# Designing a minibinder against a DUF1579 protein

The target is a DUF1579 domain-containing protein from Bacteroidota.

Target sequence: MKKLITLSILILIALAGSGQSNTFARLSFLFGDWQGTGSGFGNNQSTITASYKPVMDGSFIEVNHDSRFQPTSQNPNGEHHTDQGMISFDKARKVIVFRQFNNEGYINQYVLVDSLSTTDFLVFQTENIENFVPGGSARWTIEKKSDSEIETNFYVTFPGRDAACFGTNKLSKQ

Starting binder sequence: MLEGLTQQKILRAINEFLLAVPPDELEEVKKEIRKKKTVEEILQYLFDRNPELGEEFERRARQ

In silico complex, binder last:
């Protein structure tokens, strides 16, 4: 009788630890700091920094992006764009969710689209965007090029249109 | 023409133009932008439709 009780306690501890450590395993290649360049329309190039960090005892991944454009004659003050957010796991739906806030005031709620994703290619699609035109959506893709190189693409769908690529970032791990 | 704009400014401009469309005009605007081939053509259409908002956006973009 006492031996079975002791064994049950050890199994419970092992299962609890195992379950939490696997939640974001498919995102673990992102963890750390990244630097590189972004491109979009015309000859506009930005400098990018990004970070992905497990926080709150691994319950979330904190995400930060920083994008800067140098001044030009057409854009004399340059630009500074930021976004930040959290990746979480929705246990009821069994999906990874990313809630992103940017200094434009948009709030993008993405889900990871498992049917379109692989080990080396992650697809995030918005379920909702606050402060954006109704019927608009966004898709954010992350391609693992190597252990130290990723390429991301940002697509926007305006109502009545097909998606258009609004930016590509090429990032190296720091 | 809004030449030299970054992709972020173009995205913001299109969104602001679309949010400014009165609800009873939105379906016609959707039909028109569906016909355009490029994001730049969409932005040009929206600017032509509401040039006062377009000039306000251009002024902010130069600051």
């Amino acid at each position: 009788m006492k031996k079975l009780i002791t064994l049950s306690i050890l199994i419970l501890i092992a299962l609890a630890g195992s379950g939490q450590s696997n939640t974001f395993a498919r995102l673990s290649f992102l963890f750390g700091d990244w630097q590189g360049t972004g491109s979009g329309f015309g000859n506009n190039q930005s400098t990018i920094t990004a970070s992905y960090k497990p926080v709150m005892d691994g319950s979330f991944i904190e995400v930060n992006h920083d994008s800067r454009f140098q001044p030009t004659s057409q854009n004399p003050n340059g630009e500074h764009h930021t976004d930040q957010g959290m990746i979480s796991f929705d246990k009821a739906r069994k999906v990874i969710v990313f809630r992103q806030f940017n200094n434009e005031g948009y709030i993008n709620q993405y889900v990871l689209v498992d049917s379109l994703s692989t080990t080396d290619f992650l697809v995030f699609q918005t379920e909702n965007i606050e402060n954006f035109v109704p019927g608009g959506s966004a898709r954010w893709t992350i391609e693992k090029k190597s252990d130290s190189e990723i390429e991301t693409n940002f697509y926007v769908t305006f109502p009545g249109r097909d998606a258009a690529c609004f930016g590509t970032n090429k990032l190296s791990k720091q | 023409m809004l030449e030299g704009l970054t992709q972020q400014k173009i995205l913001r401009a299109i969104n602001e133009f679309l949010l400014a469309v009165p609800p009873d005009e939105l379906e016609e605007v959707k039909k028109e932008i569906r016909k355009k081939k490029t994001v730049e053509e969409i932005l040009q259409y929206l600017f032509d439709r509401n040039p006062e908002l377009g000039e306000e956006f251009e002024r902010r973009a130069r600051q």

All structures and binding outcomes here are computational predictions, and none has been measured.

## The first helix and its surroundings

Q: Binder Leu11 sits among target Phe132, Phe154, Val156, Phe158 and Phe166, Ile14 touches target Phe158, and Arg34 hydrogen-bonds to target Gly160 and Arg161. What do Leu11Tyr, Ile14Tyr and Arg34Asp do?

A: They are predicted to diminish binding greatly, so the starting design remains the current lead. No reliable bound arrangement emerges. Tyrosine may be too bulky and polar for this hydrophobic patch, though any of the replacements could be responsible.

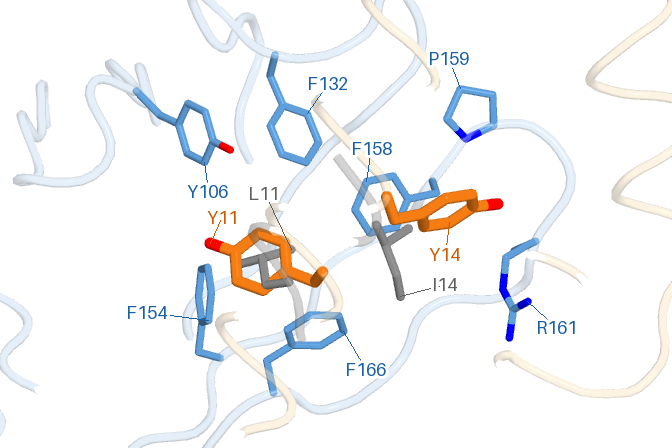
Leu11Tyr and Ile14Tyr near target Phe132, Phe158 and Phe166, with old side chains gray, new ones orange and target residues blue. Throughout, dashed lines are the polar contacts of just the one model drawn; the text goes by what most predictions agree on, which may be fewer bonds.

Q: Binder Gln8 rests against target Phe69 and His81, while Lys9 hydrogen-bonds to target Asn75 and forms a salt bridge with Glu79. How do Gln8Tyr and Lys9Gln fare?

A: The variant is a better predicted binder and becomes the current lead. Both positions keep their partners, without the salt bridge. Binder Leu11 and Asn15 now reach target Tyr106, while binder Thr6 loses its hydrogen bond to target Glu79. The pair may seat the helix better, with tyrosine suiting its aromatic neighbors.

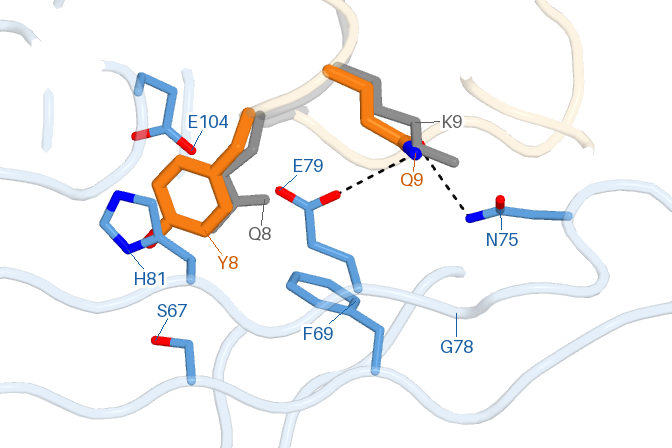
Gln8Tyr and Lys9Gln beside target Phe69, Asn75, Glu79 and His81.

Q: Binder Arg12 touches target Glu104, and Leu18 lies against target Val133 and Phe158. What follows from Arg12Gln and Leu18Pro?

A: The calculation strongly disfavors the pair, and the binder cannot be placed with confidence. Proline probably disrupts the helix, and glutamine removes a positive charge beside an acidic residue.

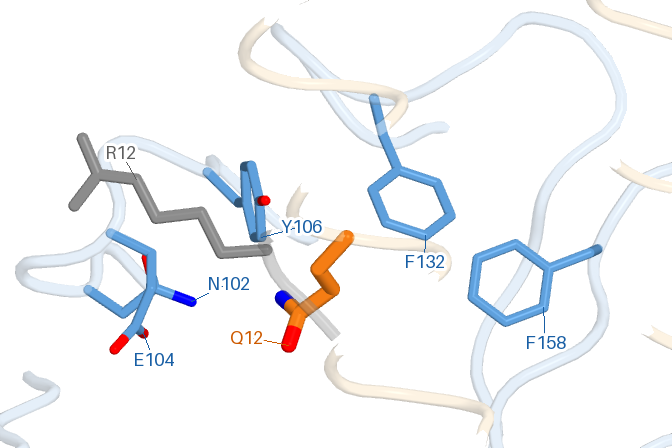
Arg12Gln, overlaid on the earlier design's pose, near target Glu104 and Tyr106.

Q: The backbones of binder Leu5 and Lys36 hydrogen-bond to target Asn44 and Arg161, respectively, and binder Leu19 touches target Val133. What about Leu5Gln, Leu19Ala and Lys36Ile?

A: This set is computed to be unfavorable. Both backbone bonds survive, but Ala19 has no lasting target contact, and binder Leu18 leaves target Phe158. Reduced hydrophobic coverage is a plausible cause.

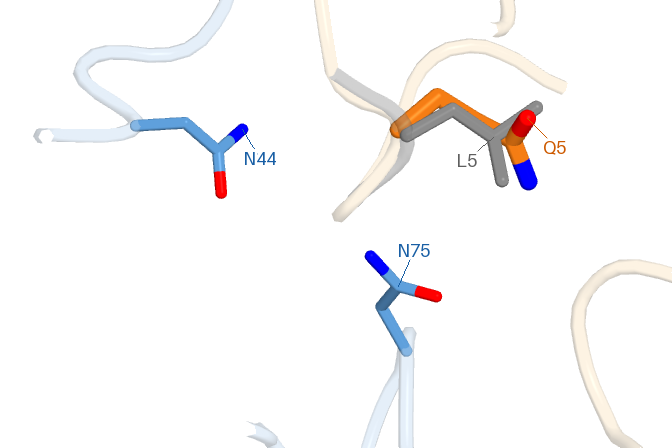
Leu5Gln beside target Asn44 and Asn75.

Q: Binder Ile10, Lys30 and Ile42 touch target Phe41, Pro159 and Arg161, respectively. How do Ile10Met, Lys30Tyr and Ile42Gln compare with the current lead?

A: They are predicted to be neutral and are not kept. The old partners remain, Tyr30 also touches target Gly160, and Gln42 hydrogen-bonds to target Arg161. Binder Arg34 loses its hydrogen bonds to that loop, perhaps offsetting the gains.

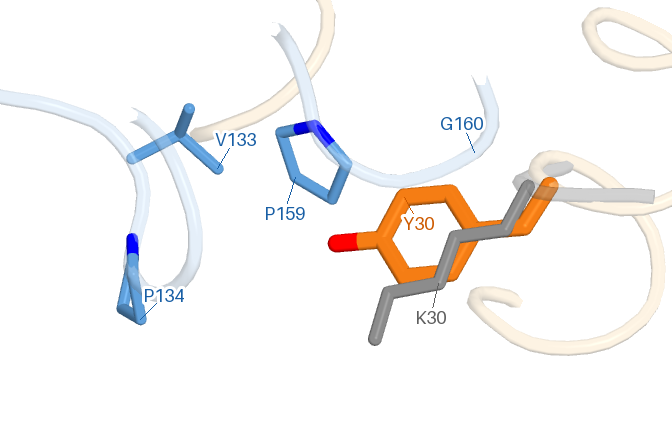
Lys30Tyr near target Pro159 and Gly160.

## The Phe69–His81 surface and the Tyr106 region

Q: Binder Gly4 only grazes target Asn44, Gln74 and Asn75, while Tyr8 lies against target Phe69 and His81. What happens with Gly4Tyr and Tyr8Leu?

A: The result is a much poorer predicted binder. Tyr4 meets target Gln74, but Leu8 loses target Phe69, and binder Leu11 and Asn15 no longer nestle against target Tyr106. Losing either the ring or glycine's flexibility may shift the helix.

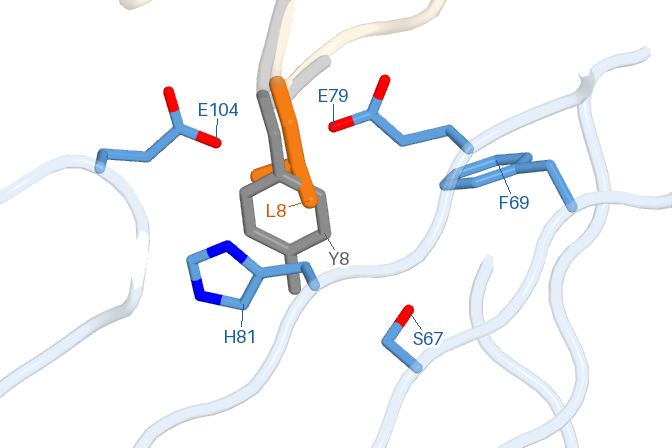
Tyr8Leu beside target Phe69 and His81.

Q: Binder Asn15 hydrogen-bonds to target Tyr106 and the backbone of Asn131 and Val133. Binder Tyr8 touches target Phe69 and His81, and Ile33 holds target Arg161. What is the effect of Tyr8Ser, Asn15Ser and Ile33Gly?

A: It is predicted to be highly deleterious, and no dependable complex is obtained. Smaller residues probably remove support at several sites, and glycine may also loosen the second helix.

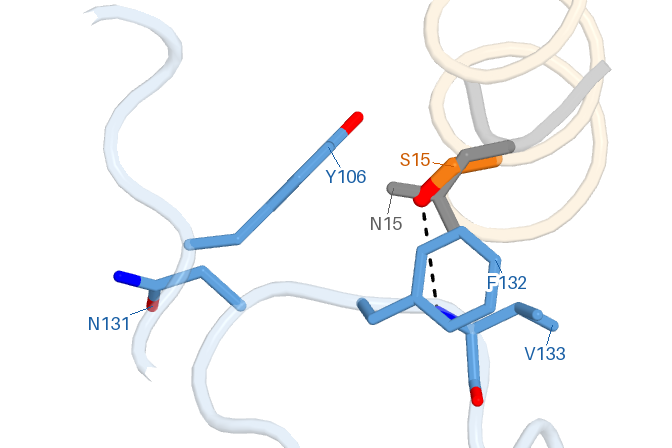
Asn15Ser near target Tyr106, Asn131, Phe132 and Val133.

Q: Binder Thr6 contacts target Phe69 and Glu79, Tyr8 meets target Phe69 and His81, and Gln9 meets target Asn75 and Glu79. What if Thr6Ser accompanies the reversions Tyr8Gln and Gln9Lys?

A: Predicted binding is about unchanged, and the current lead stays. Gln8 loses target Phe69, and the earlier gains at target Tyr106 disappear. Ser6 hydrogen-bonds to target Glu79 through both backbone and side chain, which may compensate.

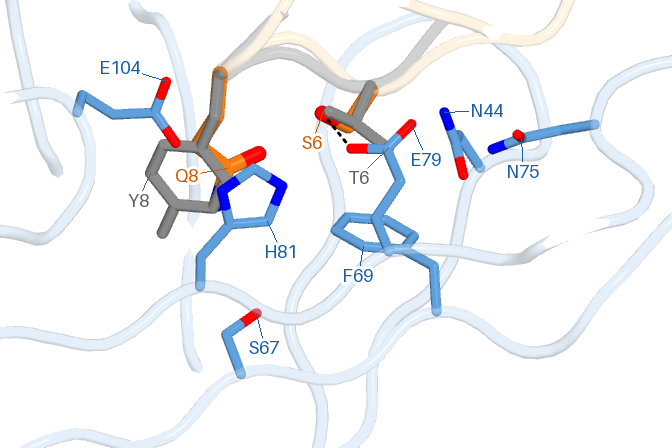
Thr6Ser and Tyr8Gln near target Phe69, Glu79 and His81.

Q: Binder Gln7 touches target Gly40, Phe41, Phe69 and Phe166, Tyr8 meets target Phe69 and His81, and Arg49 has no stable target partner. How do Gln7Pro, Tyr8His and Arg49Phe fare?

A: The calculation disfavors them. Pro7 loses target Phe166, His8 trades target Phe69 for a hydrogen bond to Glu79, and Phe49 stays unengaged. Poorer packing on the target's aromatic residues, including Tyr106, may outweigh the new polar contacts.

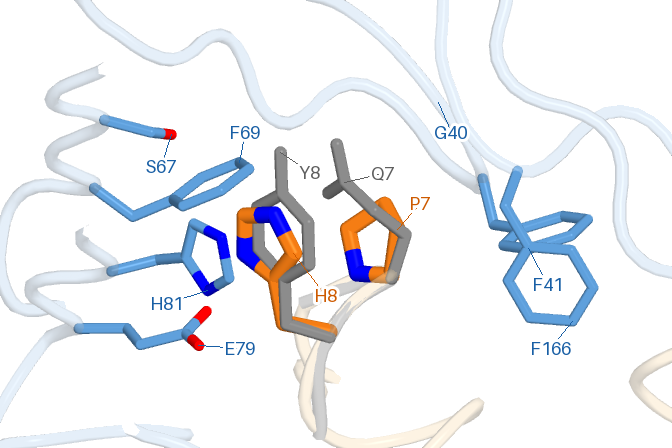
Gln7Pro and Tyr8His among target Phe41, Phe69, Glu79, His81 and Phe166.

Q: Binder Asn15 hydrogen-bonds to target Tyr106, Asn131 and Val133, the Lys36 backbone to target Arg161, and Arg62 to target Gln74. What comes of Asn15Leu, Lys36Arg and Arg62Asn?

A: They are predicted to diminish binding sharply. Leu15 touches target Phe132 and Val133, but its side chain cannot hydrogen-bond, which probably matters. Asn62 also loses target Gln74, and although Arg36 keeps its backbone bond to target Arg161, binder Ile33 and Arg34 lose theirs.

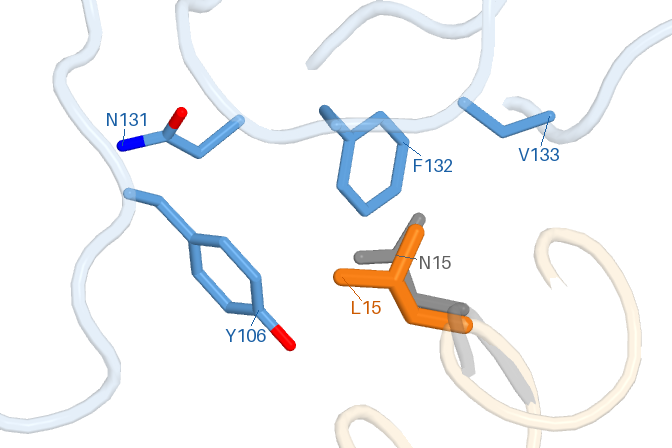
Asn15Leu beside target Tyr106, Asn131, Phe132 and Val133.

Q: The backbone of binder Leu5 bonds to target Asn44, Gln7 touches target Gly40, Phe41, Phe69 and Phe166, and Leu18 meets target Val133 and Phe158. What do Leu5Val, Gln7Glu and Leu18Met do?

A: They give a poorer predicted binder. Val5 loses the backbone bond, Glu7 loses target Phe41, and Met18 shifts from target Phe158 to Pro159. A negative charge among aromatic rings may be part of the cost.

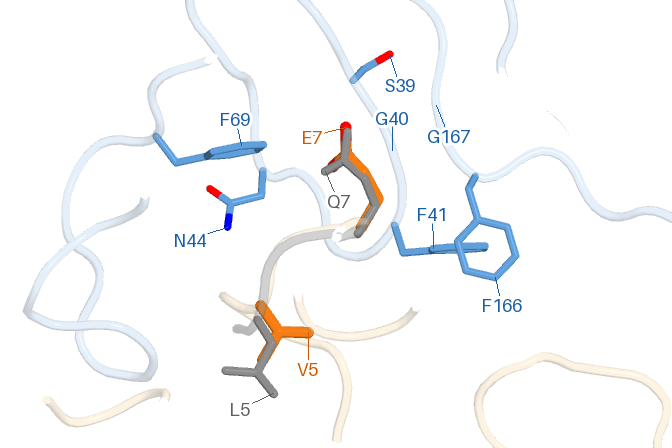
Gln7Glu and Leu5Val near target Phe41, Asn44, Phe69 and Phe166.

Q: Binder Tyr8 lies against target Phe69 and His81, Asn15 bonds to target Tyr106, Asn131 and Val133, and Ile42 touches target Arg161. What about Tyr8Ser, Asn15Val and Ile42Phe?

A: The combination is computed to be unfavorable. Ser8 scarcely reaches the target, and Val15 touches target Tyr106 and Phe132 without hydrogen bonds. Phe42 adds contact with target Phe158, apparently too little to compensate.

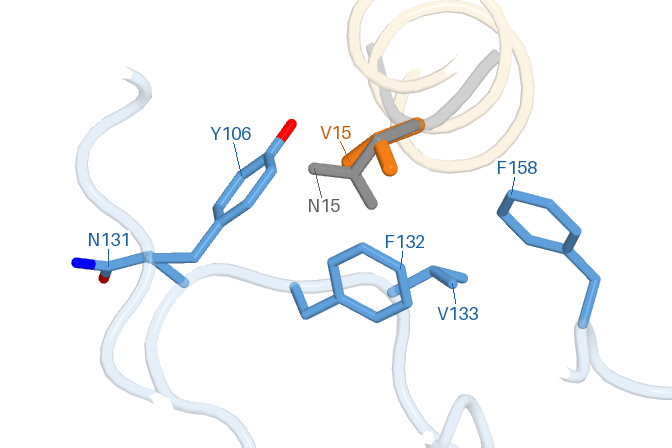
Asn15Val near target Tyr106, Asn131, Phe132 and Val133.

Q: Binder Glu3 merely brushes target Gln74, whereas Tyr8 rests on target Phe69 and His81. How do Glu3Asp and Tyr8Met fare?

A: The pair is predicted to be deleterious. Asp3 stays peripheral, Met8 retains only target His81, and binder Leu11 loses target Tyr106. Because Glu3Asp is conservative, the missing ring is the likelier cause.

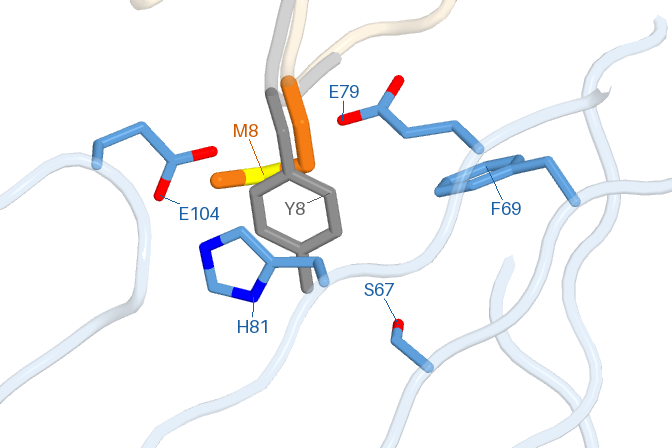
Tyr8Met beside target Phe69 and His81.

## The Phe41 edge and the Phe158–Arg161 loop

Q: Binder Ile10 touches target Phe41, Arg34 bonds to target Gly160 and Arg161, and Val39 meets target Phe41 and Phe166. What follows from Ile10Val, Arg34Ser and Val39Ile?

A: The calculation finds little difference, so the current lead stands. Val10 keeps its partner, Ile39 adds target Ala164, and Ser34 almost loses contact. Either the Arg34 bonds contribute little or gains elsewhere balance their loss.

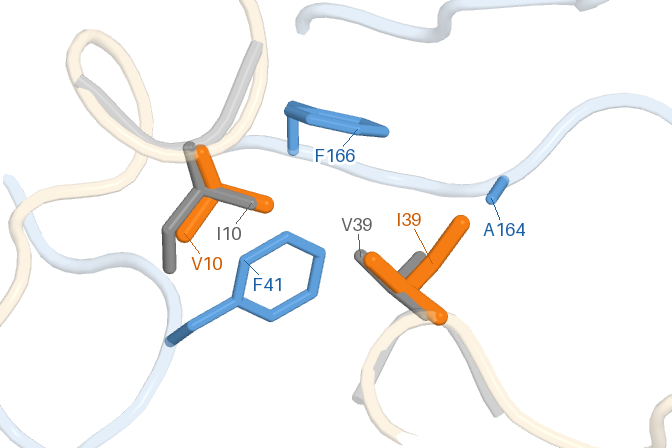
Val39Ile and Ile10Val near target Phe41, Ala164 and Phe166.

Q: Binder Leu5 bonds through its backbone to target Asn44, and Glu40 skims target Phe41. What is the effect of Leu5Phe and Glu40Gln?

A: It is predicted to be neutral, and neither replacement is kept. Both positions contact the target as before, probably because neither interaction depends much on the side chain.

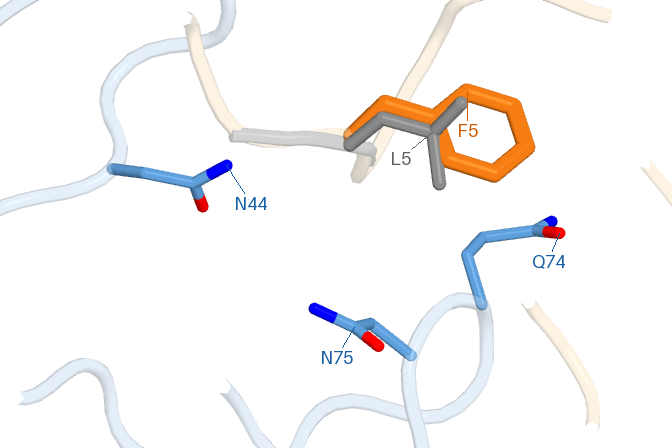
Leu5Phe near target Asn44, Gln74 and Asn75.

Q: Binder Leu19 touches target Val133, Ile33 meets target Arg161 through packing and a backbone bond, and Ala61 grazes target Asn75 and Asn77. What do Leu19Met, Ile33Met and Ala61Val do?

A: They are predicted to boost binding, and this variant becomes the current lead. Both methionines preserve the old contacts, and the Val61 backbone hydrogen-bonds to target Asn77. That bond or a closer fit by the flexible methionines could explain the gain, but their contributions cannot be separated.

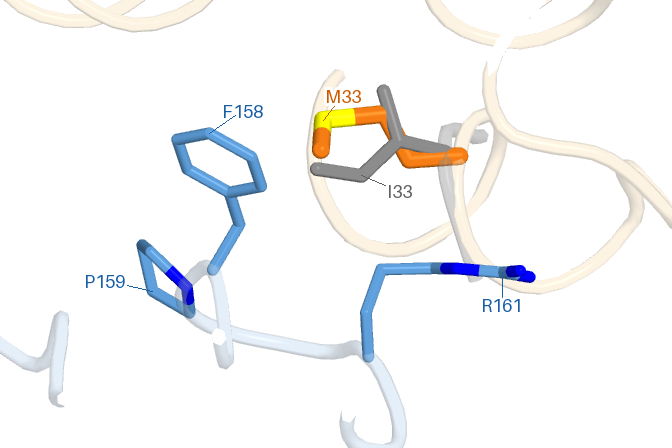
Ile33Met beside target Phe158, Pro159 and Arg161.

Q: Binder Lys30 lies along target Pro159 and Gly160, and Ile42 touches target Arg161. How do Lys30Ile and Ile42Leu compare?

A: Predicted binding stays about level, so they are not carried forward. Ile30 keeps target Pro159 and Leu42 keeps target Arg161, suggesting that various side chains can supply this packing. Binder Asn15 loses its hydrogen bond to target Tyr106 without evident cost.

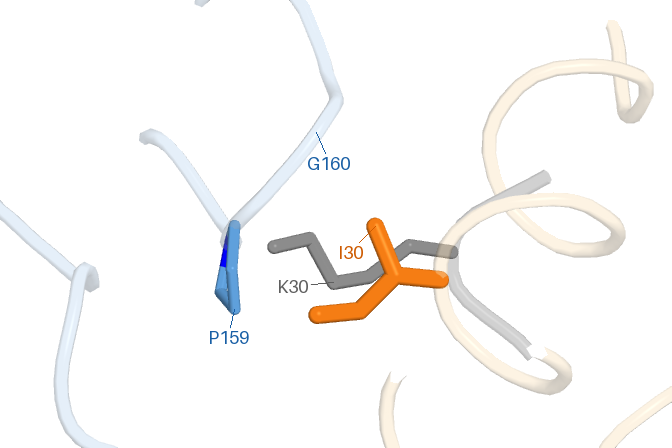
Lys30Ile near target Pro159 and Gly160.

Q: Binder Arg12 touches target Glu104, Leu18 spans target Val133 and Phe158, and Lys30 meets target Pro159 and Gly160. What happens with Arg12Gln, Leu18Val and Lys30Gly?

A: The variant is strongly disfavored by the calculation. Gln12 hardly reaches the target, Val18 loses target Phe158, and Gly30 has no lasting contact. Binder Leu11 and Asn15 also lose interactions with target Tyr106. The shorter residues probably leave this side of the interface poorly filled.

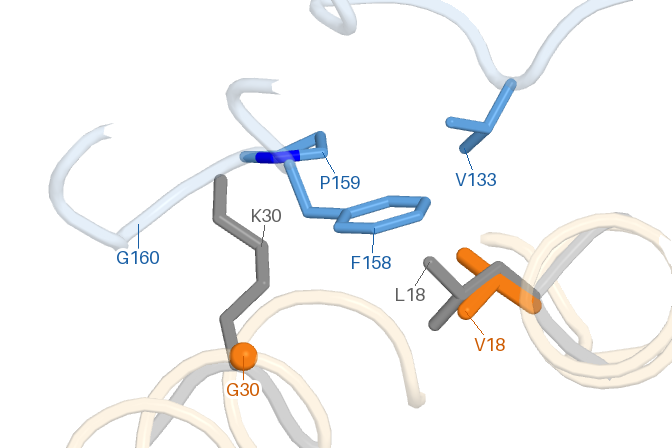
Leu18Val and Lys30Gly near target Val133, Phe158, Pro159 and Gly160.

## The whole interface

The best design overall carries Gln8Tyr, Lys9Gln, Leu19Met, Ile33Met and Ala61Val. It is a far better predicted binder than the start, and its interface is modelled with confidence.

Final binder sequence: MLEGLTQYQILRAINEFLMAVPPDELEEVKKEMRKKKTVEEILQYLFDRNPELGEEFERRVRQ

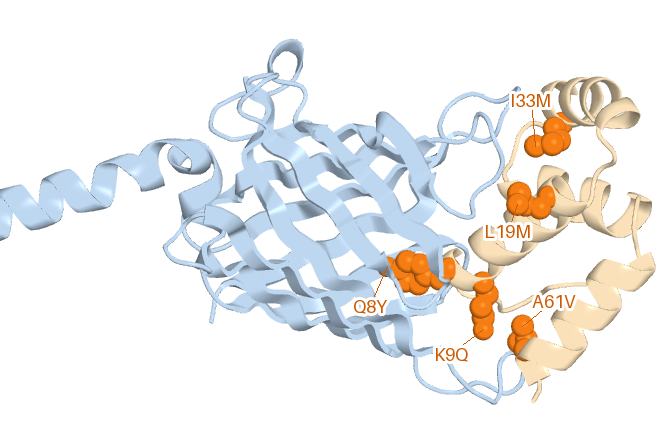
The final complex, with the target pale blue, the binder pale orange and side chains that differ from the start as orange spheres.

The predictions favor a first helix that covers the target's aromatic surface, although every variant combines replacements, so preferences at single positions are inferences. Binder Leu11, Ile14 and Leu18 supply aliphatic side chains around target Phe158, and Met19 covers target Val133. Binder position 15 appears to need a polar side chain like asparagine that reaches the backbone of target Asn131 and Val133. Neutral Gln7 suits target Phe41 and Phe166, and Arg12 suits target Glu104. Tyrosine is favored at binder position 8, spanning target Phe69 and His81, though glutamine does comparably alongside Ser6 and Lys9.

Around this core, the favored design places Met33 against target Arg161 and the Val61 backbone against target Asn77. Binder positions 10, 30, 39 and 42 accept other side chains that preserve packing. The predictions argue against tyrosines at binder positions 11 and 14 together, proline or glycine in the contacting helices, a hydrophobic residue at 15, and shorter side chains at 12, 18 and 19.